# Redesigning a two-helix contact surface on a TPM domain-containing protein

The target is the TPM domain-containing protein from Sphingobacterium, and the binder is an 88-residue minibinder.

Target sequence: MDIFSTEEQDRIVHAISVAEAKTSGEIRLVIDKKLKASSAMEAAVAYFEKLEMHKTGLNNGVLIYMAMDDHEFAMIGDRGLDTKLEANFWDETRELMISFFRRDDIVQGLIEGIHHIGDQLQRYFPRGVDDVNELPNDIYFGNLHERPVKKGHE

Starting binder sequence, the first baseline: SLEEDIEELRELAEELEKEGPGSQLVQLAKALLEGIEKMDPSKIDFYKKMIDVIKLYIEDIENPSRKEIAERFLEVAERFIERLKEAQ

Predicted structure:
Amino acid sequence: MDIFSTEEQDRIVHAISVAEAKTSGEIRLVIDKKLKASSAMEAAVAYFEKLEMHKTGLNNGVLIYMAMDDHEFAMIGDRGLDTKLEANFWDETRELMISFFRRDDIVQGLIEGIHHIGDQLQRYFPRGVDDVNELPNDIYFGNLHERPVKKGHE
Amino acid sequence: SLEEDIEELRELAEELEKEGPGSQLVQLAKALLEGIEKMDPSKIDFYKKMIDVIKLYIEDIENPSRKEIAERFLEVAERFIERLKEAQ
């Protein structure tokens, strides 16, 4: 992984695994080196469609996108989750993560955002027996945590 | 004109926010508008993808007035994209 050390990747993958263990929802982190879209949200939407994040059975997928060189990021929560959240949840989560990013602690900012999202996913979509085949996606995120799949932003 | 479309989108986004500030729909609509305001034809594929995703959130709107506003927002955004392509 060119952007994060092995130890940093392990911390992020662990945070995703912990959050997903509590929920039937899915969390995906997509990292680009450089932003090619007009905004991080536009890039996040492109990855959301590419990774078919809207195709979970409960519409409870969450994508976190970050463009490292541009210092921009965005989050997309699918309709199943978004309709249940307090109105200010996304803004509060963004401010939490930014507080770490301003201190140049990118990894911890991602981890805190993942925990915050995971808590809401657990609240509304607690893990159940119907999660069996979705668990490999958690491991799959760990294997792809440092490589955007399409466009690559090489 | 392209500028008139942008102003209409701003007004529609403001109406959407009044009934659901902070929602994912509003954040997506604002992000699309931000991109559109740059008037960059090379980003049209991104604008179209944004529209496709926003459509998913519109399907679940229960309030008919809010749904009409959101559908109009997409109609104007699509019209903007058509005009942007022609202005090339």
């Amino acid at each position: 992984m060119d952007i994060f050390s092995t130890e940093e990747q392990d911390r992020i993958v662990h945070a995703i695994s912990v959050a997903e263990a509590k929920t039937s929802g899915e969390i995906r982190l997509v990292i680009d080196k450089k932003l090619k879209a007009s905004s991080a949200m536009e890039a996040a939407v492109a990855y959301f469609e590419k990774l078919e994040m809207h195709k979970t059975g409960l519409n409870n997928g969450v994508l976190i996108y970050m463009a490292m060189d541009d210092h921009e990021f965005a989050m997309i929560g699918d309709r199943g989750l978004d309709t249940k959240l307090e109105a200010n949840f996304w803004d509060e989560t963004r401010e939490l993560m930014i507080s770490f990013f301003r201190r140049d602690d990118i990894v911890q900012g991602l981890i805190e955002g993942i925990h915050h999202i995971g808590d809401q996913l657990q609240r509304y979509f607690p893990r159940g027996v119907d999660d069996v085949n979705e668990l490999p996606n958690d491991i799959y995120f760990g294997n792809l945590h440092e490589r955007p799949v399409k466009k690559g932003h090489e | 004109s392209l500028e008139e479309d942008i102003e209409e989108l701003r007004e529609l986004a403001e109406e959407l926010e009044k009934e659901g500030p902070g929602s994912q729909l509003v954040q997506l609509a604002k992000a699309l508008l931000e991109g559109i305001e740059k008037m960059d034809p090379s980003k049209i594929d991104f604008y179209k993808k944004m529209i496709d995703v926003i459509k998913l959130y519109i399907e679940d709107i229960e309030n008919p007035s809010r749904k009409e506003i959101a559908e109009r927002f997409l109609e104007v955004a699509e019209r903007f994209i058509e005009r942007l392509k022609e202005a090339q």

The structures and the direction of every binding change described here are computer predictions, and no measurement has confirmed them.

## The middle of helix 2

Problem: Binder Ala31 lies in helix 2, on the side facing the target. What happens with the mutation alanine 31 to proline?

Solution: Predicted affinity is lower, so the baseline stays as it was. Ala31 packs against target Met41, and Pro31 does the same, so the contact itself does not account for the loss. A likely reason is the helix: proline has no backbone N-H to give to a helical hydrogen bond, and it tends to disturb a helix when placed in its middle.

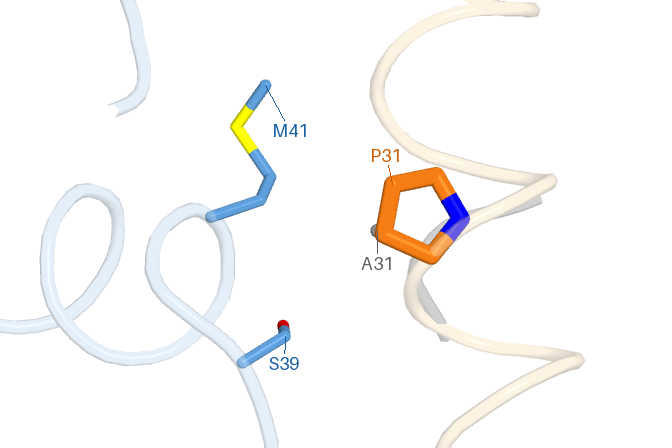
Close-up of alanine 31 to proline with target Ser39 and Met41; the old side chain is gray, the new one orange and the target's residues blue. The close-ups each come from a single predicted structure, whose polar contacts are dashed; some don't hold up in repeat predictions, and the text doesn't count them.

## Helix 3, from residue 51 to residue 57

Problem: Binder Ile51 is in helix 3. Does the mutation isoleucine 51 to leucine matter to the target?

Solution: Predicted binding is unchanged, and the baseline is kept. Neither Ile51 nor Leu51 has a steady contact with the target. The two side chains are also alike in size and greasiness, which probably explains why so little changes.

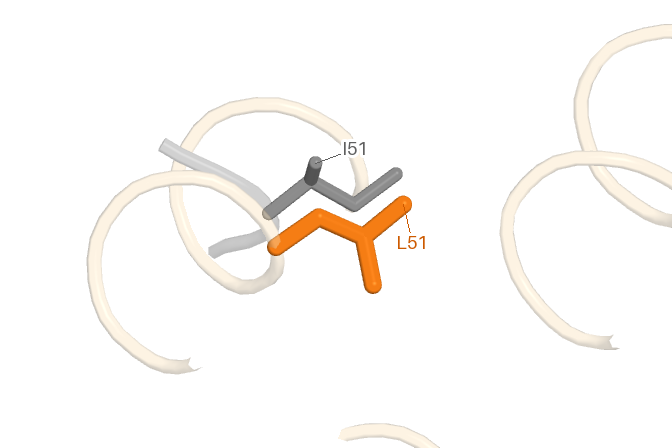
Close-up of isoleucine 51 to leucine, with no target residue near enough to be drawn.

Problem: Binder Leu56 sits further along helix 3. What does the mutation leucine 56 to arginine do there?

Solution: This mutant comes out ahead in the prediction and becomes the new baseline. Leu56 packs on target His54, and its backbone hydrogen-bonds to target Arg79. Arg56 keeps both contacts and adds a salt bridge with target Glu49. Binder Asp52 also no longer sits close to Glu49, a pairing of like charges. The gain plausibly comes from placing a positive charge beside an acidic residue.

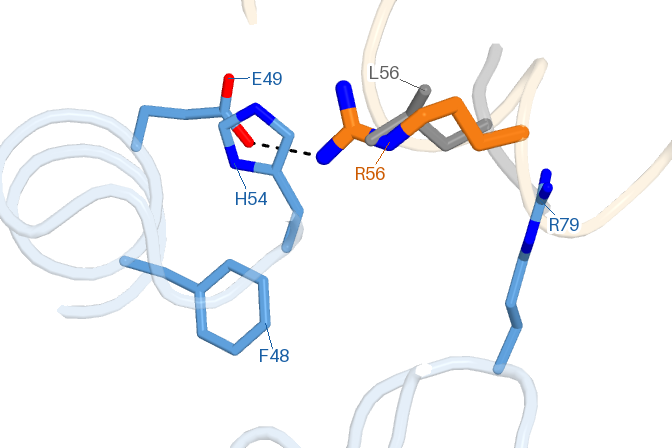
Close-up of leucine 56 to arginine with target Phe48, Glu49, His54 and Arg79.

Problem: Two mutations arrive together: glycine 20 to alanine, in a loop, and valine 53 to methionine, in helix 3. How does the pair fare?

Solution: The pair is predicted to boost binding, and both mutations are carried forward. Gly20 has no steady target contact, while Ala20 makes only a marginal one with target Ala87. Val53 packs on target Val45 and Glu49; Met53 packs on Val45, Phe48 and Ile76. The longer nonpolar side chain may suit this greasy patch better, although the pair alone cannot say which mutation helps.

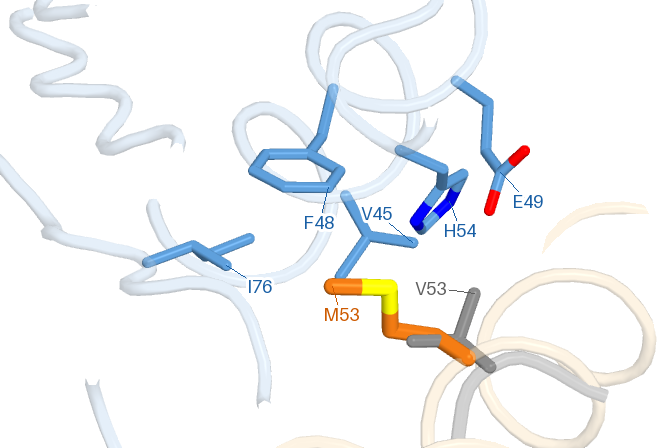
Close-up of valine 53 to methionine with target Val45, Phe48, Glu49, His54 and Ile76.

Problem: Binder Tyr57 lies near the end of helix 3. What follows from the mutation tyrosine 57 to histidine?

Solution: Predicted affinity is higher, and this mutant is the new baseline. The Tyr57 side chain hydrogen-bonds to the backbone of target Gly77 and packs on target Asp78, Arg79 and Asp82. His57 keeps the Gly77 bond and the packing on both aspartates, gives up Arg79, and gains a hydrogen bond to Asp82. A smaller, polar ring probably fits this acidic spot better.

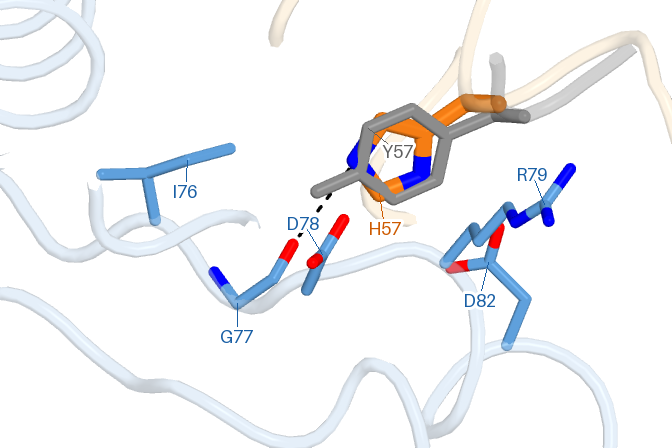
Close-up of tyrosine 57 to histidine with target Ile76, Gly77, Asp78, Arg79 and Asp82.

## Helix 2, from residue 28 to residue 38

Problem: Leucine 32 to isoleucine and lysine 38 to asparagine are made together in helix 2. Do they shift the balance?

Solution: Predicted binding is about the same, and the baseline stands. Residue 32 has no steady target contact in either form. The Lys38 side chain hydrogen-bonds to the backbone of target Ser38, and Asn38 loses that bond, perhaps because it is shorter. The loss appears to cost little, at least in this pair.

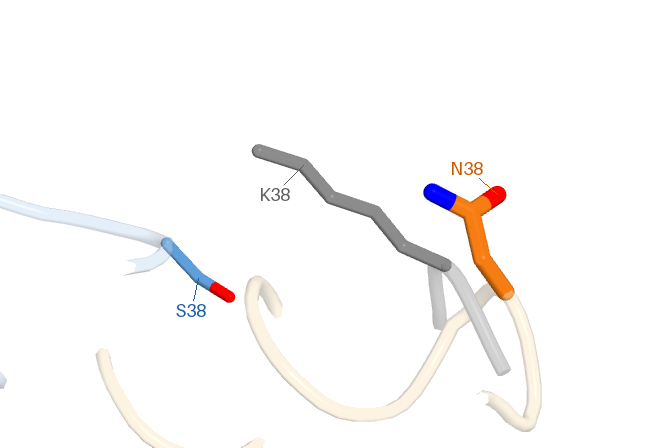
Close-up of lysine 38 to asparagine with target Ser38.

Problem: Binder Leu28 faces the target from helix 2. How does the mutation leucine 28 to phenylalanine turn out?

Solution: Predicted binding is greatly reduced, and the baseline is kept. Leu28 packs on target Met41 and Ile76. Phe28 keeps both and adds Val45, so the contacts at this position do not explain the fall. Elsewhere, binder Lys49 stops packing on target Glu49. One possibility is that the bulkier ring strains a space that leucine fills comfortably.

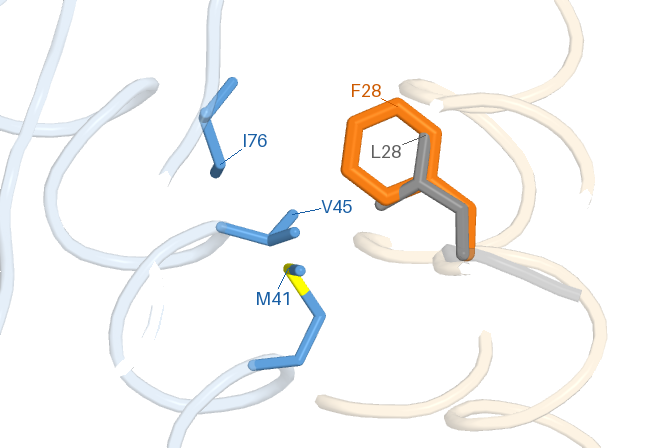
Close-up of leucine 28 to phenylalanine with target Met41, Val45 and Ile76.

## Helix 3 and its neighbors in helix 2

Problem: Methionine 50 to histidine and arginine 56 to lysine are made together in helix 3. What do they do as a pair?

Solution: This mutant falls far behind in the prediction, and neither mutation is kept. Met50 packs on target Met41, Glu42 and Val45; His50 loses Met41. In the baseline, Arg56 hydrogen-bonds to target Asn59 and forms a salt bridge with target Asp78, but Lys56 makes only slight contact with His54 and Arg79. Lost nonpolar packing and lost charge pairing could both contribute, and the pair does not separate them.

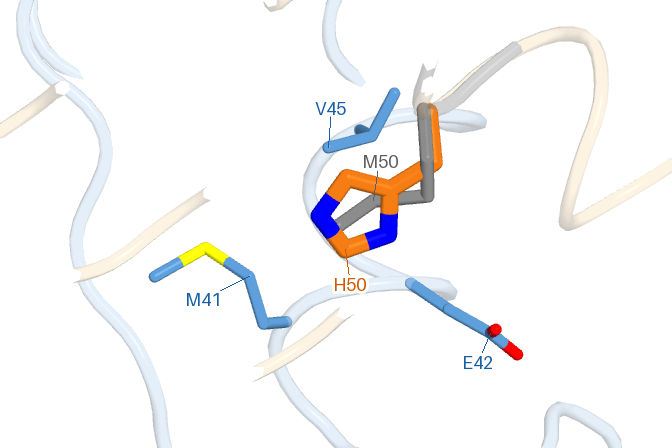
Close-up of methionine 50 to histidine with target Met41, Glu42 and Val45.

Problem: Glycine 35 to arginine, in helix 2, is combined with histidine 57 to arginine, in helix 3. Do two added positive charges help?

Solution: Predicted affinity is much lower, and the baseline remains. On paper the contacts look richer: Arg35 forms a salt bridge with target Glu42, and Arg57 forms one with target Asp82 while keeping the hydrogen bond to the Gly77 backbone. Yet binder Leu28 loses target Ile76, and binder Phe46 loses target Ala37. The larger side chains may disturb the fit around them, but the contacts do not settle the matter.

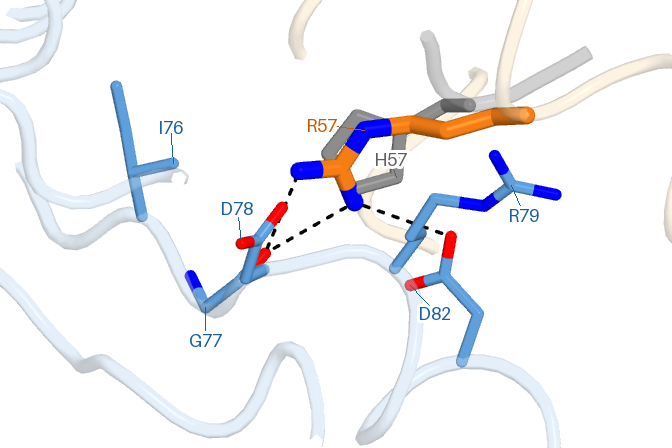
Close-up of histidine 57 to arginine with target Ile76, Gly77, Asp78, Arg79 and Asp82.

Problem: Lysine 43 to tryptophan and lysine 49 to arginine change two positions in helix 3. Where does the pair land?

Solution: Level with the baseline, which therefore stays; predicted binding is essentially unchanged. The Lys43 side chain hydrogen-bonds to the backbone of target Lys36, whereas Trp43 packs on target Lys36, Ala37 and Ser38. Lys49 and Arg49 both pack on target Ala46 and Glu49 and form a salt bridge with Glu49. Keeping the positive charge at 49 probably preserves that contact.

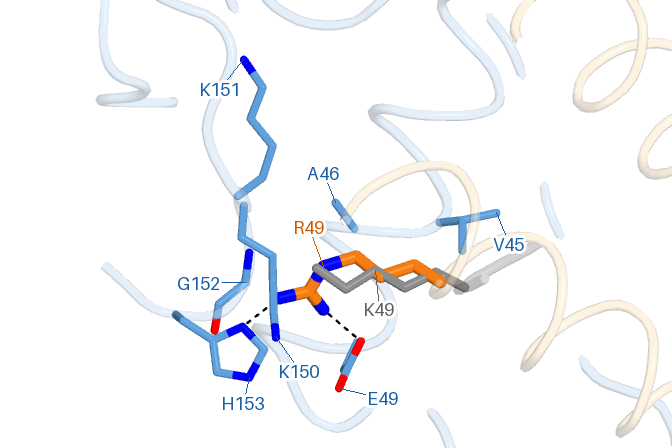
Close-up of lysine 49 to arginine with target residues including Val45, Ala46 and Glu49.

Problem: What does Met53 contribute by itself? The mutation methionine 53 to glycine removes its side chain.

Solution: The mutant is predicted to diminish binding, and the baseline is kept. Met53 packs on target Val45, Phe48 and Ile76, and Gly53 has no steady target contact. Binder Leu28 also loses its packing on Ile76. With no other mutation present, the result suggests that a nonpolar side chain is useful here.

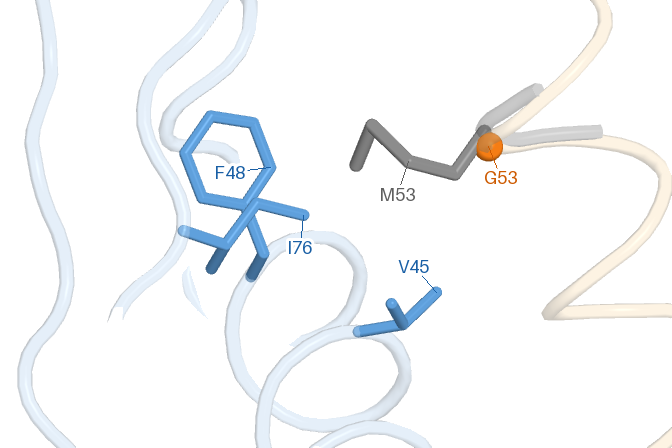
Close-up of methionine 53 to glycine with target Val45, Phe48 and Ile76.

Problem: Phenylalanine 46 to lysine and methionine 53 to aspartate put charges at two greasy positions of helix 3. What is the effect?

Solution: Predicted binding is much reduced, leaving the baseline in place. Phe46 packs on target Ala37, Glu42 and Ala46; Lys46 keeps only Glu42. Asp53 keeps Val45 but loses Phe48 and Ile76. Charged groups are poor partners for nonpolar surfaces, a likely reason for the drop, though the shares of the two mutations are unknown.

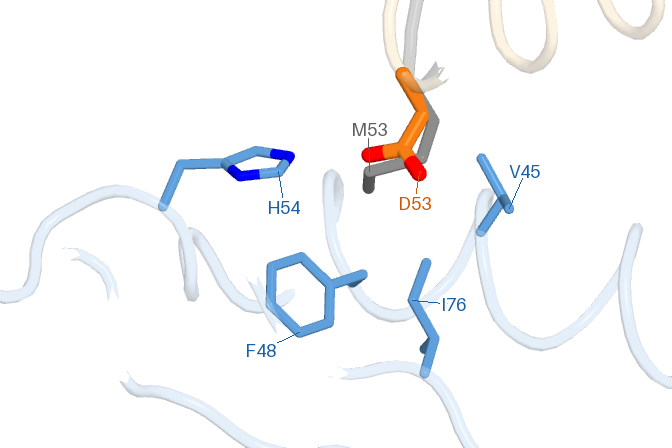
Close-up of methionine 53 to aspartate with target Val45, Phe48, His54 and Ile76.

Problem: Binder residue 43 is now tried alone, with lysine 43 to arginine. Does a different positive side chain change the result?

Solution: There is no clear change in predicted affinity, and the baseline holds. Lys43's bond to the Lys36 backbone gives way to a salt bridge between Arg43 and target Glu42. Meanwhile, binder Lys38 loses its bond to the Ser38 backbone and binder Phe46 its packing on Ala37. Gains and losses may roughly cancel.

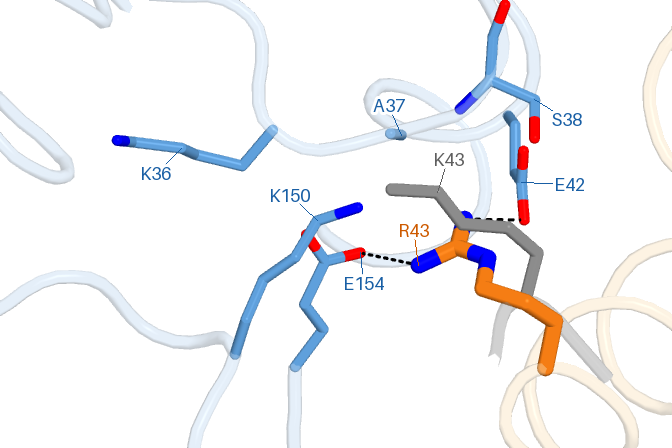
Close-up of lysine 43 to arginine with target residues including Lys36, Ala37, Ser38 and Glu42.

Problem: Methionine 53 to tryptophan is joined by histidine 57 to glutamine. Can a larger ring and a different polar group serve helix 3?

Solution: The mutant comes out behind in the prediction and is not carried forward. Trp53 keeps target Val45, Phe48 and Ile76 and adds Asp78. Gln57 keeps the hydrogen bond to Asp82 but loses the one to the Gly77 backbone, along with the packing on Asp78 and Asp82. Glutamine's lack of a ring may explain the lost packing; how much each mutation matters stays open.

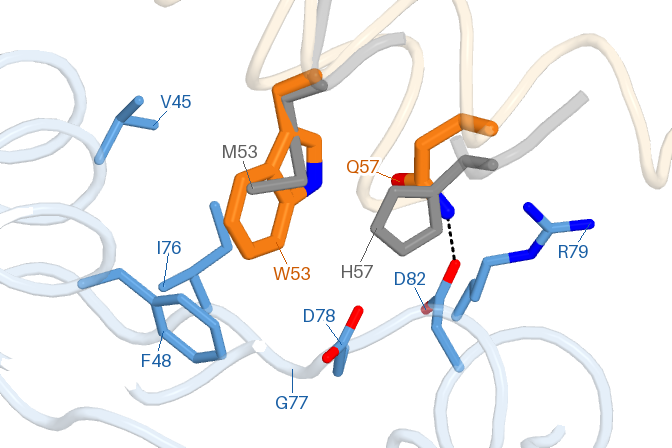
Close-up of methionine 53 to tryptophan and histidine 57 to glutamine with target residues including Val45, Phe48, Ile76, Gly77 and Asp82.

## Helix 2 and helix 3 changed side by side

Problem: Binder Glu34 is in helix 2, at the margin of the interface. What does glutamate 34 to asparagine do?

Solution: Predicted binding is about the same, so the baseline is retained. Glu34 only grazes target Ser39, and Asn34 has no steady target contact. Binder Lys38 also loses its bond to the Ser38 backbone. With so little contact to begin with, the negative charge at 34 probably matters little.

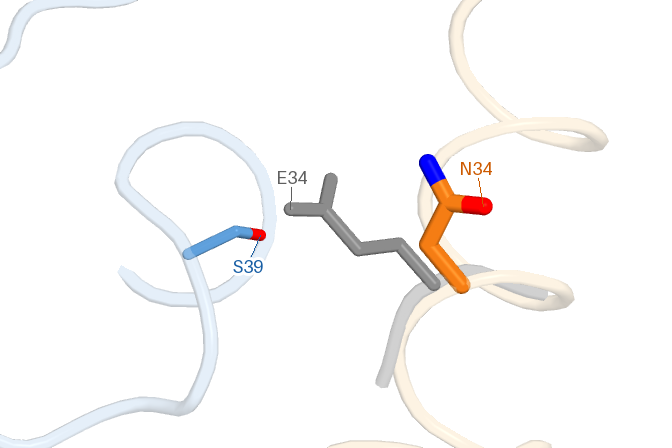
Close-up of glutamate 34 to asparagine with target Ser39.

Problem: Glutamine 27 to methionine, in helix 2, comes with methionine 53 to phenylalanine, in helix 3. Does this more nonpolar pair gain anything?

Solution: No: predicted affinity is lower, and the baseline stays. Gln27 hydrogen-bonds to target Arg94, while Met27 packs on target Trp90 instead. Phe53 touches the same three residues as Met53. The lost polar contact at 27 may play a part, but so may the stiffer ring at 53.

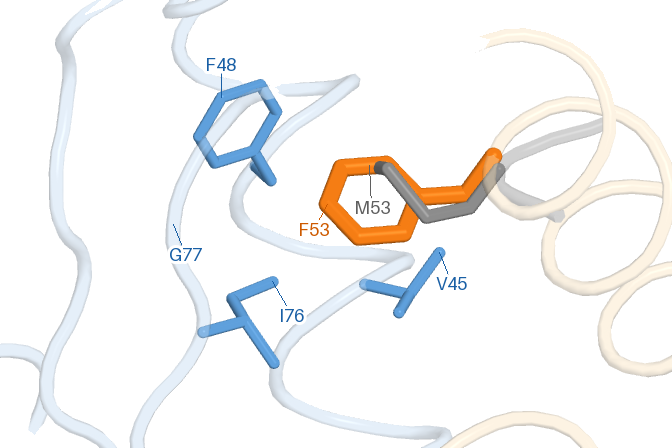
Close-up of methionine 53 to phenylalanine with target Val45, Phe48, Ile76 and Gly77.

Problem: Glutamate 34 to glycine, in helix 2, is paired with lysine 43 to tyrosine, in helix 3. How does this mutant compare?

Solution: Predicted binding is improved, and the mutant becomes the baseline. Gly34 has no steady target contact. Tyr43 gives up the bond to the Lys36 backbone and packs on target Ala37 and Ser38, while binder Lys38 now packs on Ser38. The aromatic ring may favor this packing, but Trp43 made similar contacts without a gain in its own pair, so the credit remains undivided.

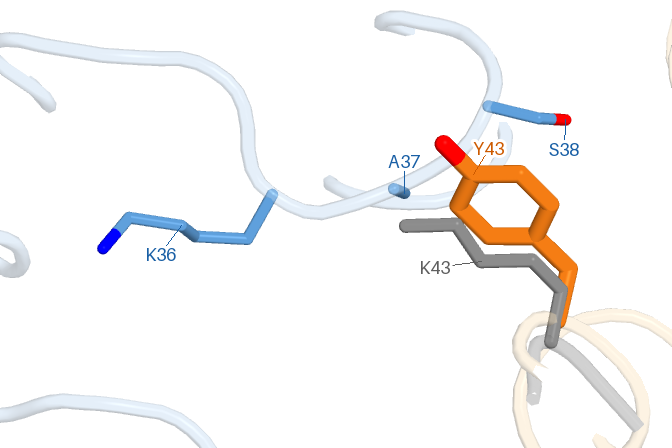
Close-up of lysine 43 to tyrosine with target Lys36, Ala37 and Ser38.

## The complete interface

This last mutant is the overall best, with a large predicted improvement over the starting design. It carries alanine 20, glycine 34, tyrosine 43, methionine 53, arginine 56 and histidine 57.

Final binder sequence: SLEEDIEELRELAEELEKEAPGSQLVQLAKALLGGIEKMDPSYIDFYKKMIDMIKRHIEDIENPSRKEIAERFLEVAERFIERLKEAQ

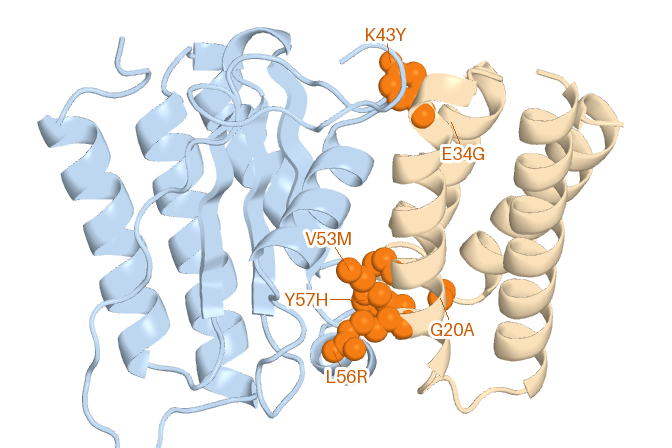
The whole final complex, with the target pale blue, the binder pale orange and the side chains that differ from the start shown as orange spheres.

## What this target wants from a binder

The predictions favor a nonpolar core flanked by well-placed polar groups. Binder positions 28, 50 and 53 meet the target's greasy patch around Met41, Val45, Phe48 and Ile76. Leucine suits 28, where phenylalanine alone is much worse. Methionine is the best choice seen at 53: glycine alone is worse, and aspartate, tryptophan and phenylalanine all lose, though each in a pair. Methionine at 50 and phenylalanine at 46 also look worth keeping, on the weaker evidence of paired mutations.

At the end of helix 3, the target offers Glu49, Asp78 and Asp82. Arginine at 56 beats leucine on its own, and histidine at 57 beats tyrosine on its own. Lysine at 56, and arginine or glutamine at 57, appear only in losing pairs.

Position 43 is tolerant: arginine matches lysine, tryptophan does so in a pair, and tyrosine appears in a winning pair. Position 49 accepts lysine or arginine, both of which can pair with Glu49.

What to avoid is proline at 31 in helix 2, extra bulk at 28, and charge in the greasy patch. A longer list of contacts is no guarantee either, since some mutants gain contacts and still fall behind in the prediction.